Side-chain replacements in a minibinder against a manganese transport regulator

The target is the manganese transport regulator from Coriobacteriia.

Target sequence: MLGTSGEDYIKAVLVLRTELGYCRNIDISTLLDVSKASVTRALANLSSCGLIDMVNHDVRLTPEGERLATAILEKYRFFERLLRDAGVDGRIALEEACRMEHCLSEDSFRKLLRYLGG

Starting binder sequence: MTLEEVIKTDDEDDLHEYVRELAKRHGISPLVKVMVFTYLFKLQNDGEEAAEAFLRAFLAKEGFSEEEQKEKAAAFAARIEELDAEDNQ

The two are predicted to dock like this:
């Protein structure tokens, strides 16, 4: 199971690849405000879990990695939007959405969506 | 270190630190920070034309019209200069 740190890194890879079309270690370092050494270590862990591959300095998601990152990002964006719609300041909404995403399992999230939508 | 000085260093790590501090001081979001870094890296290494092309290509992917791309790329560049000037008052 991926820990909180690993979730932040795989989410970052998906975001960067979506927005830039590629993902380099320094882009992750820039996005997450962490050292290059920390990025290298985190990516090695993700690779050992079969979630990413490194190809010519480009960090790419495996099919499993993409499914996981997409699920995580969906939760994060849902909570960010919900908090903003409730009037929470944008910077606070980003920070709190991240915390809510980490605290909520995928199953609980799906059940919550059904309850709020119904 | 000013924007002009960091561009002259031709050092990616100095640029990274400059952008990191700029973003911290002015509350720049993480993704925008990456955009600023990438833009300045291209300016440092490939020149003004290449840096502008990067911004316009990114904006095109986001669905902005050619006119919007031109306007937003110019505004982006001007904003960085503005923030740099604020830091050196």
């Amino acid at each position: 199971m991926l820990g909180t740190s690993g979730e932040d890194y795989i989410k970052a890879v998906l975001v960067l690849r979506t927005e830039l079309g590629y993902c380099r270690n320094i882009d992750i370092s820039t996005l997450l405000d962490v050292s290059k050494a920390s990025v290298t270590r985190a990516l090695a862990n993700l690779s050992s879990c079969g979630l990413i591959d490194m190809v010519n300095h480009d960090v790419r998601l495996t099919p499993e990695g993409e499914r996981l990152a997409t699920a995580i990002l969906e939760k994060y964006r849902f909570f960010e939007r919900l908090l903003r719609d409730a009037g929470v300041d944008g910077r606070i909404a980003l920070e709190e959405a991240c915390r809510m995403e980490h605290c909520l399992s995928e199953d609980s999230f799906r059940k919550l969506l059904r309850y709020l939508g119904g | 270190m000013t924007l002009e000085e960091v561009i002259k260093t031709d050092d990616e790590d100095d640029l990274h630190e400059y952008v990191r501090e700029l973003a911290k001081r002015h509350g720049i979001s993480p993704l925008v920070k990456v955009m600023v870094f990438t833009y300045l890296f291209k300016l440092q290494n490939d020149g003004e034309e290449a840096a502008e092309a990067f911004l316009r290509a990114f904006l095109a992917k986001e669905g902005f019209s050619e006119e919007e791309q031109k306007e937003k790329a110019a505004a982006f560049a001007a904003r960085i200069e503005e923030l740099d000037a604020e830091d050196n008052q």

All structures and binding outcomes here are computed predictions, not measurements.

1. V34E is predicted to hurt binding badly. In the starting design, Val34 on the binder's third helix sits against target Leu16, Leu20, Thr30 and Leu31. With glutamate there, the binder cannot be placed reliably on the target. The likely problem is that a carboxylate must shed water to enter this leucine-rich patch and finds little to compensate it. The starting design remains the parent, meaning the best design so far and the one on which the next trial builds.

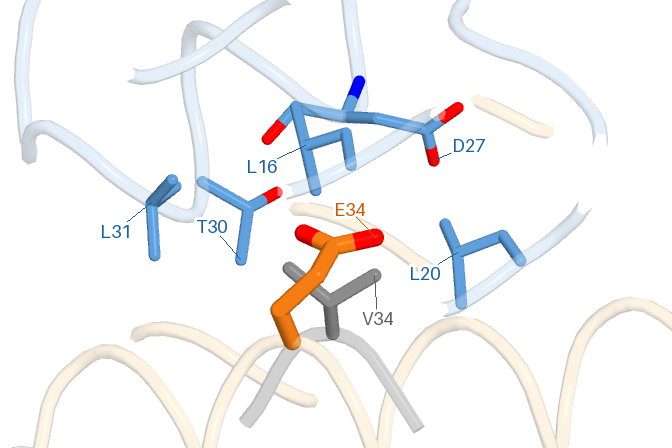
V34E beside target Leu16, Leu20, Asp27, Thr30 and Leu31, with the old side chain gray, the new one orange and target residues blue. The close-ups each come from a single predicted structure, whose polar contacts are dashed; only those that persist from model to model count as bonds in the text.

2. F58Y tightens the binder's predicted hold on the target. Phe58, on the binder's fourth helix, only grazes target Glu19, whereas tyrosine rests against that residue and hydrogen bonds to it. The replacement keeps the ring and adds just a hydroxyl, which seems to give the acidic neighbor a partner that phenylalanine cannot supply. F58Y is carried forward.

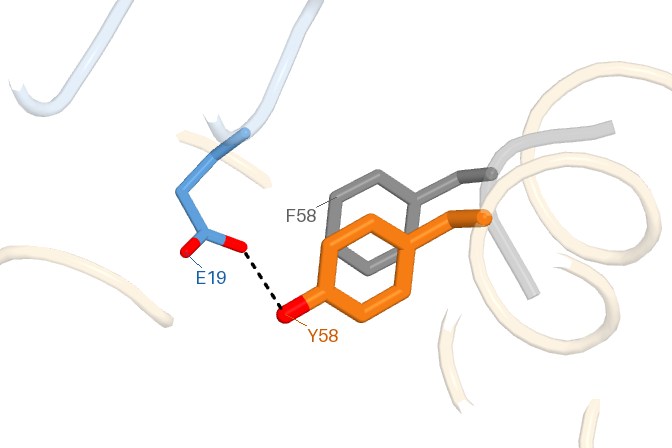
F58Y beside target Glu19.

3. The F37M/K42P/K61R mutant looks like a big step backward in the predictions. In the parent, binder Phe37 lies against target Ile26 and Thr30, binder Lys61 hydrogen bonds to the backbone of target Thr18 and Glu19, and binder Lys42 has no consistent target contact. The mutant gives no dependable binding arrangement. Proline lacks a backbone NH and could disrupt the third helix, but the three replacements cannot be judged separately. None is kept.

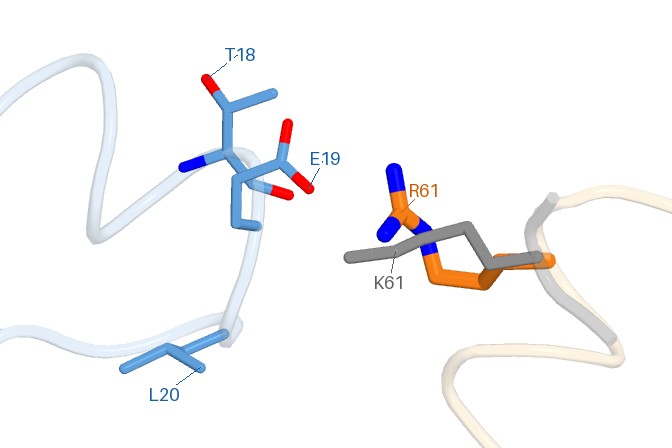
K61R laid onto the parent's pose, near target Thr18, Glu19 and Leu20.

4. Computationally, the binder carrying F37L binds less well than the parent. Leucine at this third-helix position still meets target Ile26 and Thr30, as phenylalanine does, so the contacts alone do not explain the loss. Possibly the broad, flat ring covers that surface better than a smaller, branched side chain. The binder keeps Phe37.

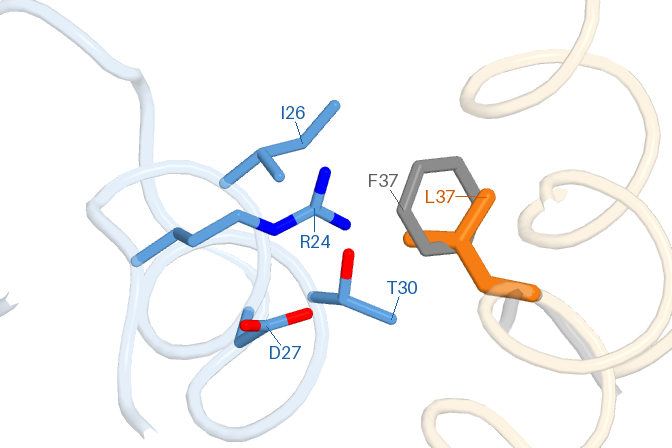
F37L with target Arg24, Ile26, Asp27 and Thr30.

5. The K33S variant is predicted to bind less tightly than the parent. Lys33, on the binder's third helix, does two jobs: it lies along target Thr30 and donates a hydrogen bond to that residue's backbone. Serine makes only glancing contact with the same threonine. It can donate hydrogen bonds too, but is probably too short to do so here. The parent is unchanged.

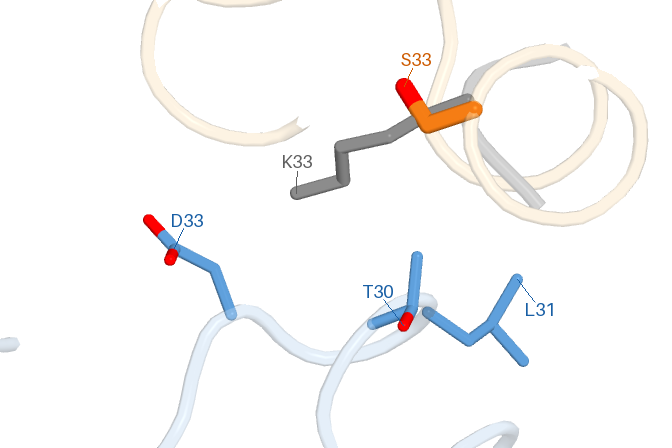
K33S with target Thr30, Leu31 and Asp33.

6. R20I/K33Q/K61I is expected to leave the binder far less able to bind. In the parent, binder Arg20 leans on target Asp33, while binder Lys33 and Lys61 hydrogen bond to the target backbone at Thr30 and at Thr18 and Glu19, respectively. No trustworthy complex emerges for the variant. Three positive charges disappear together, and neither isoleucine side chain can hydrogen bond, so several losses may add up. The set is dropped.

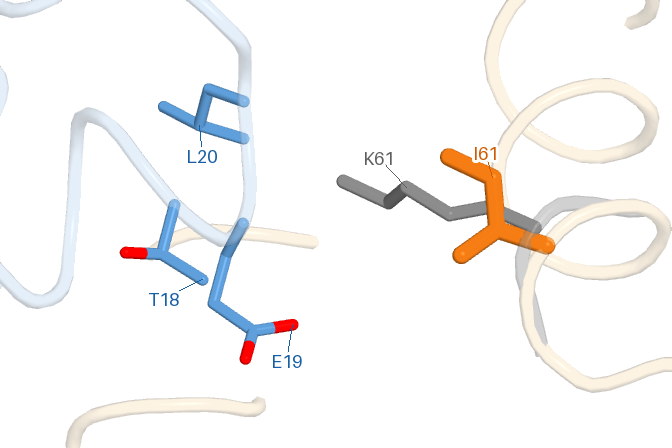
K61I laid onto the parent's pose, near target Thr18, Glu19 and Leu20.

7. K33L seems, in the modelling, to hurt binding severely. Where binder Lys33 has both a close contact and a backbone hydrogen bond with target Thr30, the leucine variant has no well-defined bound position at all. Leucine offers hydrocarbon bulk but no side-chain donor. Taken with the serine result, this suggests that the site needs reach and a polar tip together. Lysine stays.

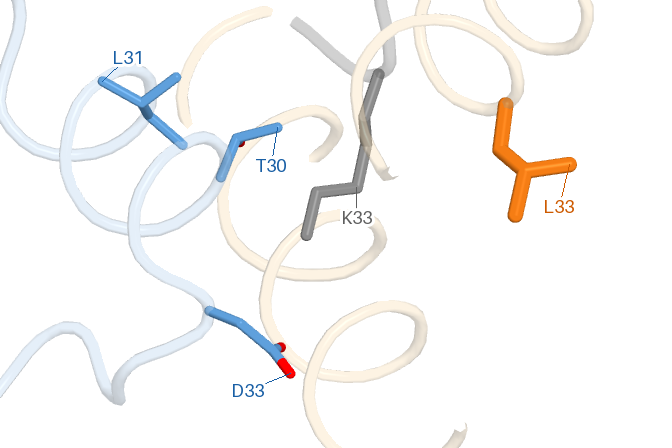
K33L laid onto the parent's pose, near target Thr30, Leu31 and Asp33.

8. F41E makes the computed hold on the target much tighter. Phe41, on the binder's third helix, hardly reaches target Arg24, but glutamate forms a salt bridge with it. A large hydrophobic group doing little at the interface thus gives way to a complementary charge. The contrast with V34E is useful: glutamate on the same helix has opposite effects, presumably because one site faces leucines and the other an arginine. F41E joins F58Y in the parent.

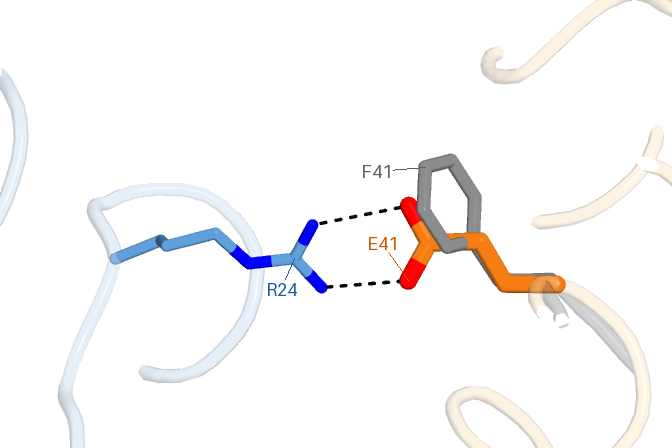
F41E beside target Arg24.

9. Honestly, the K61Y mutant looks like a major step backward in predicted binding. From the binder's fourth helix, Lys61 hydrogen bonds to the backbone of target Thr18 and Glu19. Tyrosine loses those bonds and just brushes the threonine. These target residues lie near the end of a helix, where exposed carbonyls may suit a flexible, positively charged donor better than a rigid ring. The replacement is discarded.

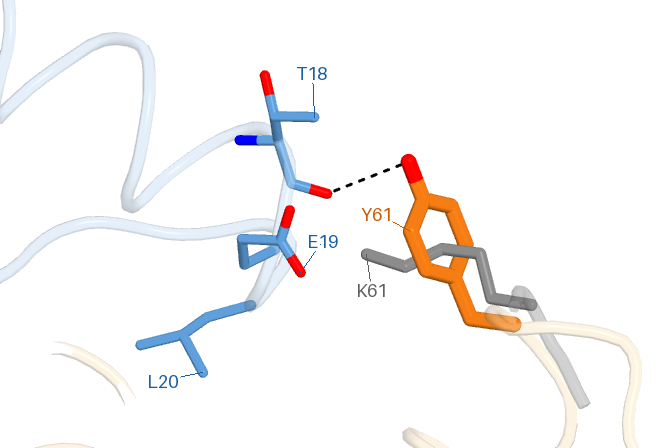
K61Y with target Thr18, Glu19 and Leu20.

10. The binder carrying E62Q is computed to bind comparably to the parent. Glu62, on the binder's fourth helix, puts a negative charge close to target Glu19, and glutamine removes that charge while making only marginal contact. One might expect a gain, but the repulsion may already be weak, perhaps screened by water. The parent retains its glutamate.

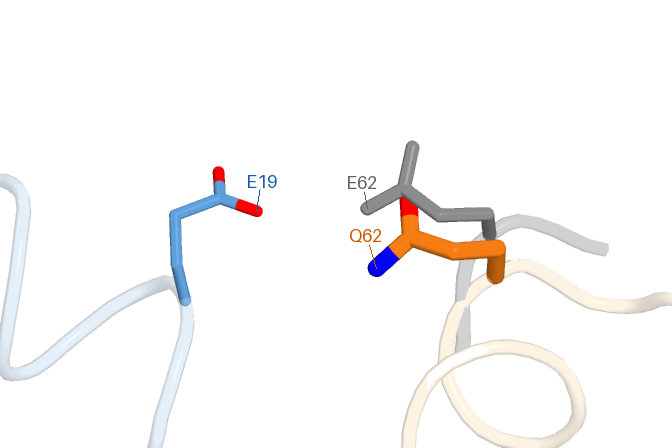
E62Q beside target Glu19.

11. The K33Q/T38I/E41F variant is modelled as binding far less tightly than the parent. It alters the binder lysine that bonds to the backbone of target Thr30 and removes the salt bridge to target Arg24. It also puts isoleucine where binder Thr38 lightly touches target Leu20, Tyr22 and Asp27. The resulting complex is too uncertain to read contacts from. Undoing F41E probably contributes, given trial 8, although the shares of the other two replacements are unknown. Nothing is carried forward.

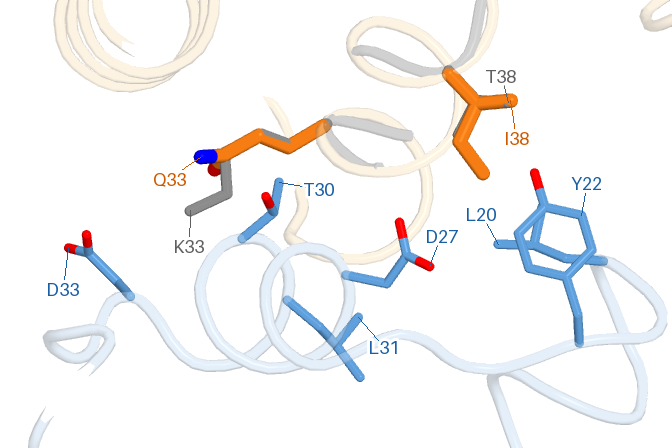
K33Q and T38I laid onto the parent's pose, with target Leu20, Tyr22, Asp27, Thr30, Leu31 and Asp33.

12. E12Q/M35I/T38N is predicted to leave the binder better able to bind. On the binder's third helix, Asn38 trades threonine's faint contacts for hydrogen bonds to target Tyr22, Arg24 and Asp27, while Ile35 skims target Leu20 just as methionine does. On its second helix, Gln12 gives up the parent's salt bridge to target Lys36 and only grazes target Arg24 and Ile26. Binder Lys61 also loses its bond to the backbone of target Glu19. The asparagine amide, which both donates and accepts hydrogen bonds, is a plausible source of the gain, but no variant isolates it. All three replacements enter the parent.

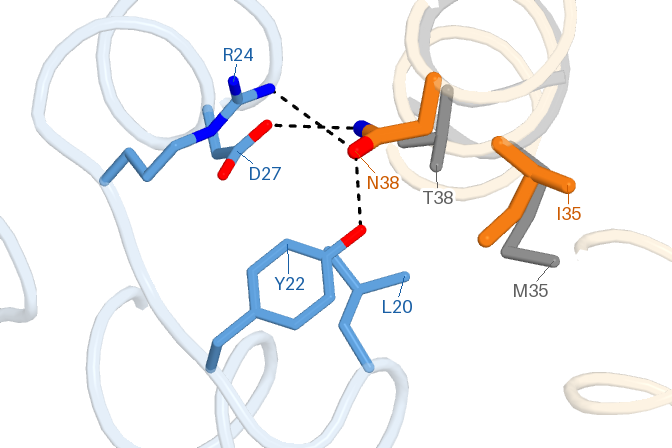
T38N and M35I with target Leu20, Tyr22, Arg24 and Asp27.

13. V34M appears to hurt predicted binding. In the current parent, binder Val34 nestles against target Leu16, Thr30 and Leu31. Methionine keeps the first of these and reaches target Leu20, but leaves the other two. Nearby, binder Pro30 loses contact with target Leu31, while binder Phe37 gains contact with target Thr30. Since glutamate also fares poorly here, the patch seems to favor a side chain that is compact as well as nonpolar. Valine stays.

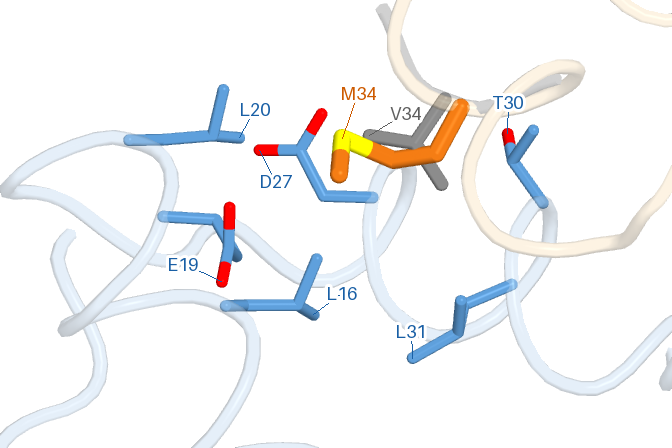
V34M with target Leu16, Glu19, Leu20, Asp27, Thr30 and Leu31.

14. D13M/I35T/E41N leaves the modelled hold on the target much looser. Binder Met13 still touches target Lys36 but cannot form aspartate's salt bridge, and binder Asn41 reduces the bridge with target Arg24 to a slight contact. Binder Thr35 loses isoleucine's light touch on target Leu20. A new salt bridge from binder Arg20 to target Asp33 and new contact between binder Leu31 and target Leu31 do not make up the difference. Losing two charge pairs is the likeliest explanation, though the effects are not separated. The parent stands.

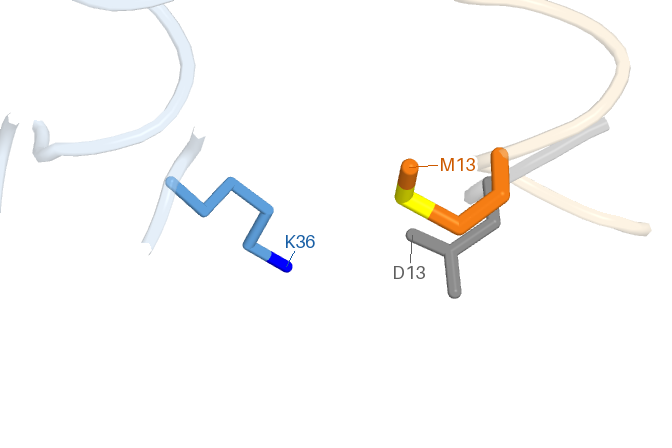
D13M beside target Lys36.

15. The V36I mutant looks like a wash in the predictions. Although this position is on the binder's third helix, neither valine nor isoleucine makes lasting contact with the target, which probably explains why the extra carbon is tolerated. Binder Asn38 picks up some packing against target Tyr22, with no clear benefit. The replacement is not kept.

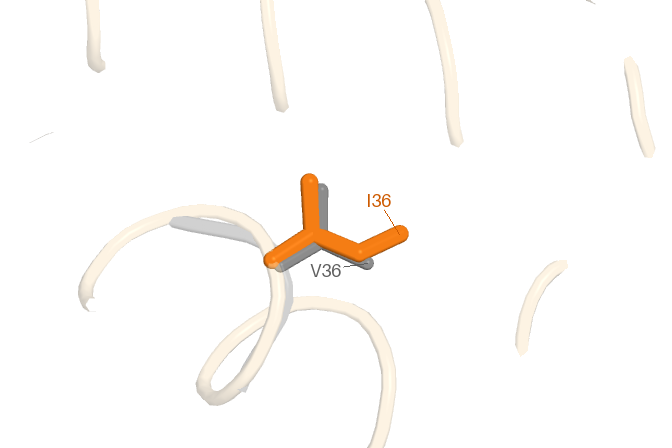
V36I, with no target residue close enough to be drawn.

16. Computationally, the binder carrying K33R binds about as well as the parent. Arginine preserves lysine's contact and backbone hydrogen bond with target Thr30 and adds a bond to the backbone of target Leu31. Binder His16 also gains a hydrogen bond to target Ser29. Either long, positively charged donor appears to serve here, and additional hydrogen bonds do not automatically improve a design. The parent keeps lysine.

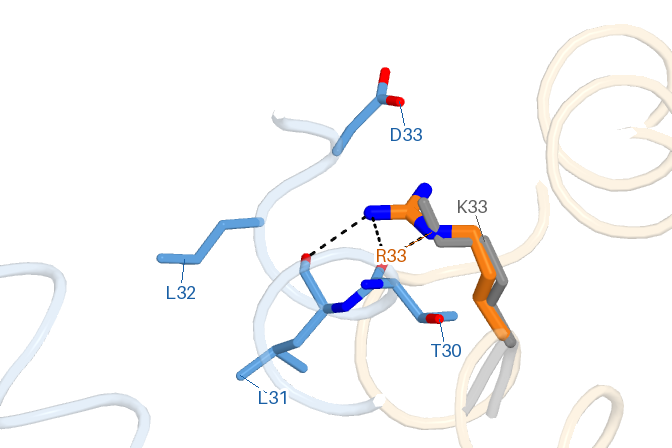
K33R with target Thr30, Leu31, Leu32 and Asp33.

The best design overall comes from trial 12 and carries E12Q/M35I/T38N/F41E/F58Y. It is predicted to bind far better than the starting design, and its interface is modelled with confidence.

Final binder sequence: MTLEEVIKTDDQDDLHEYVRELAKRHGISPLVKVIVFNYLEKLQNDGEEAAEAFLRAYLAKEGFSEEEQKEKAAAFAARIEELDAEDNQ

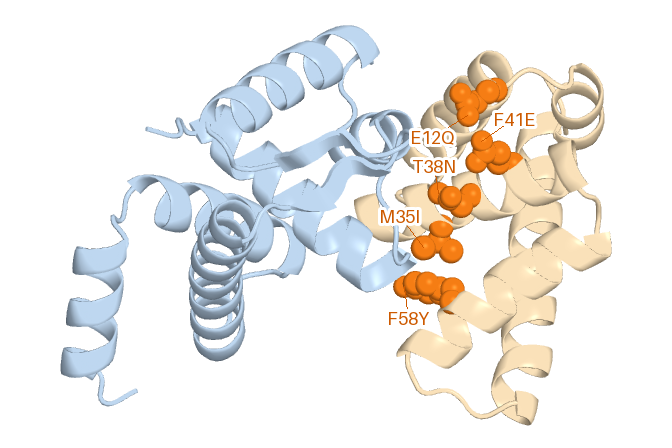
The whole final complex, with the target pale blue, the binder pale orange and the side chains that differ from the start as orange spheres.

For this target, the predictions favor a closely fitted nonpolar center surrounded by matched polar groups. In the center, the binder does best with compact Val34 against target Leu16, Thr30 and Leu31, and aromatic Phe37 against target Ile26. Binder His16, Pro30, Leu31 and Phe54 add packing in the final model, although no trial varies them.

Around that center, the predictions favor an acid at binder position 41 for target Arg24, a tyrosine at binder position 58 for target Glu19, and lysine or arginine at binder position 33 for the backbone of target Thr30. Binder Asn38, bonded to target Tyr22, Arg24 and Asp27, and binder Asp13, paired with target Lys36, also look useful, but their evidence comes only from combined replacements. Lysine is favored over tyrosine at binder position 61, even though it is not among the final model's main contacts.

On the binder, the predictions argue against an acidic or longer side chain at position 34, leucine in place of the ring at 37, and a short or purely nonpolar residue at 33. Giving up the salt bridge at 41 looks costly, and proline within the third helix is best avoided on general structural grounds.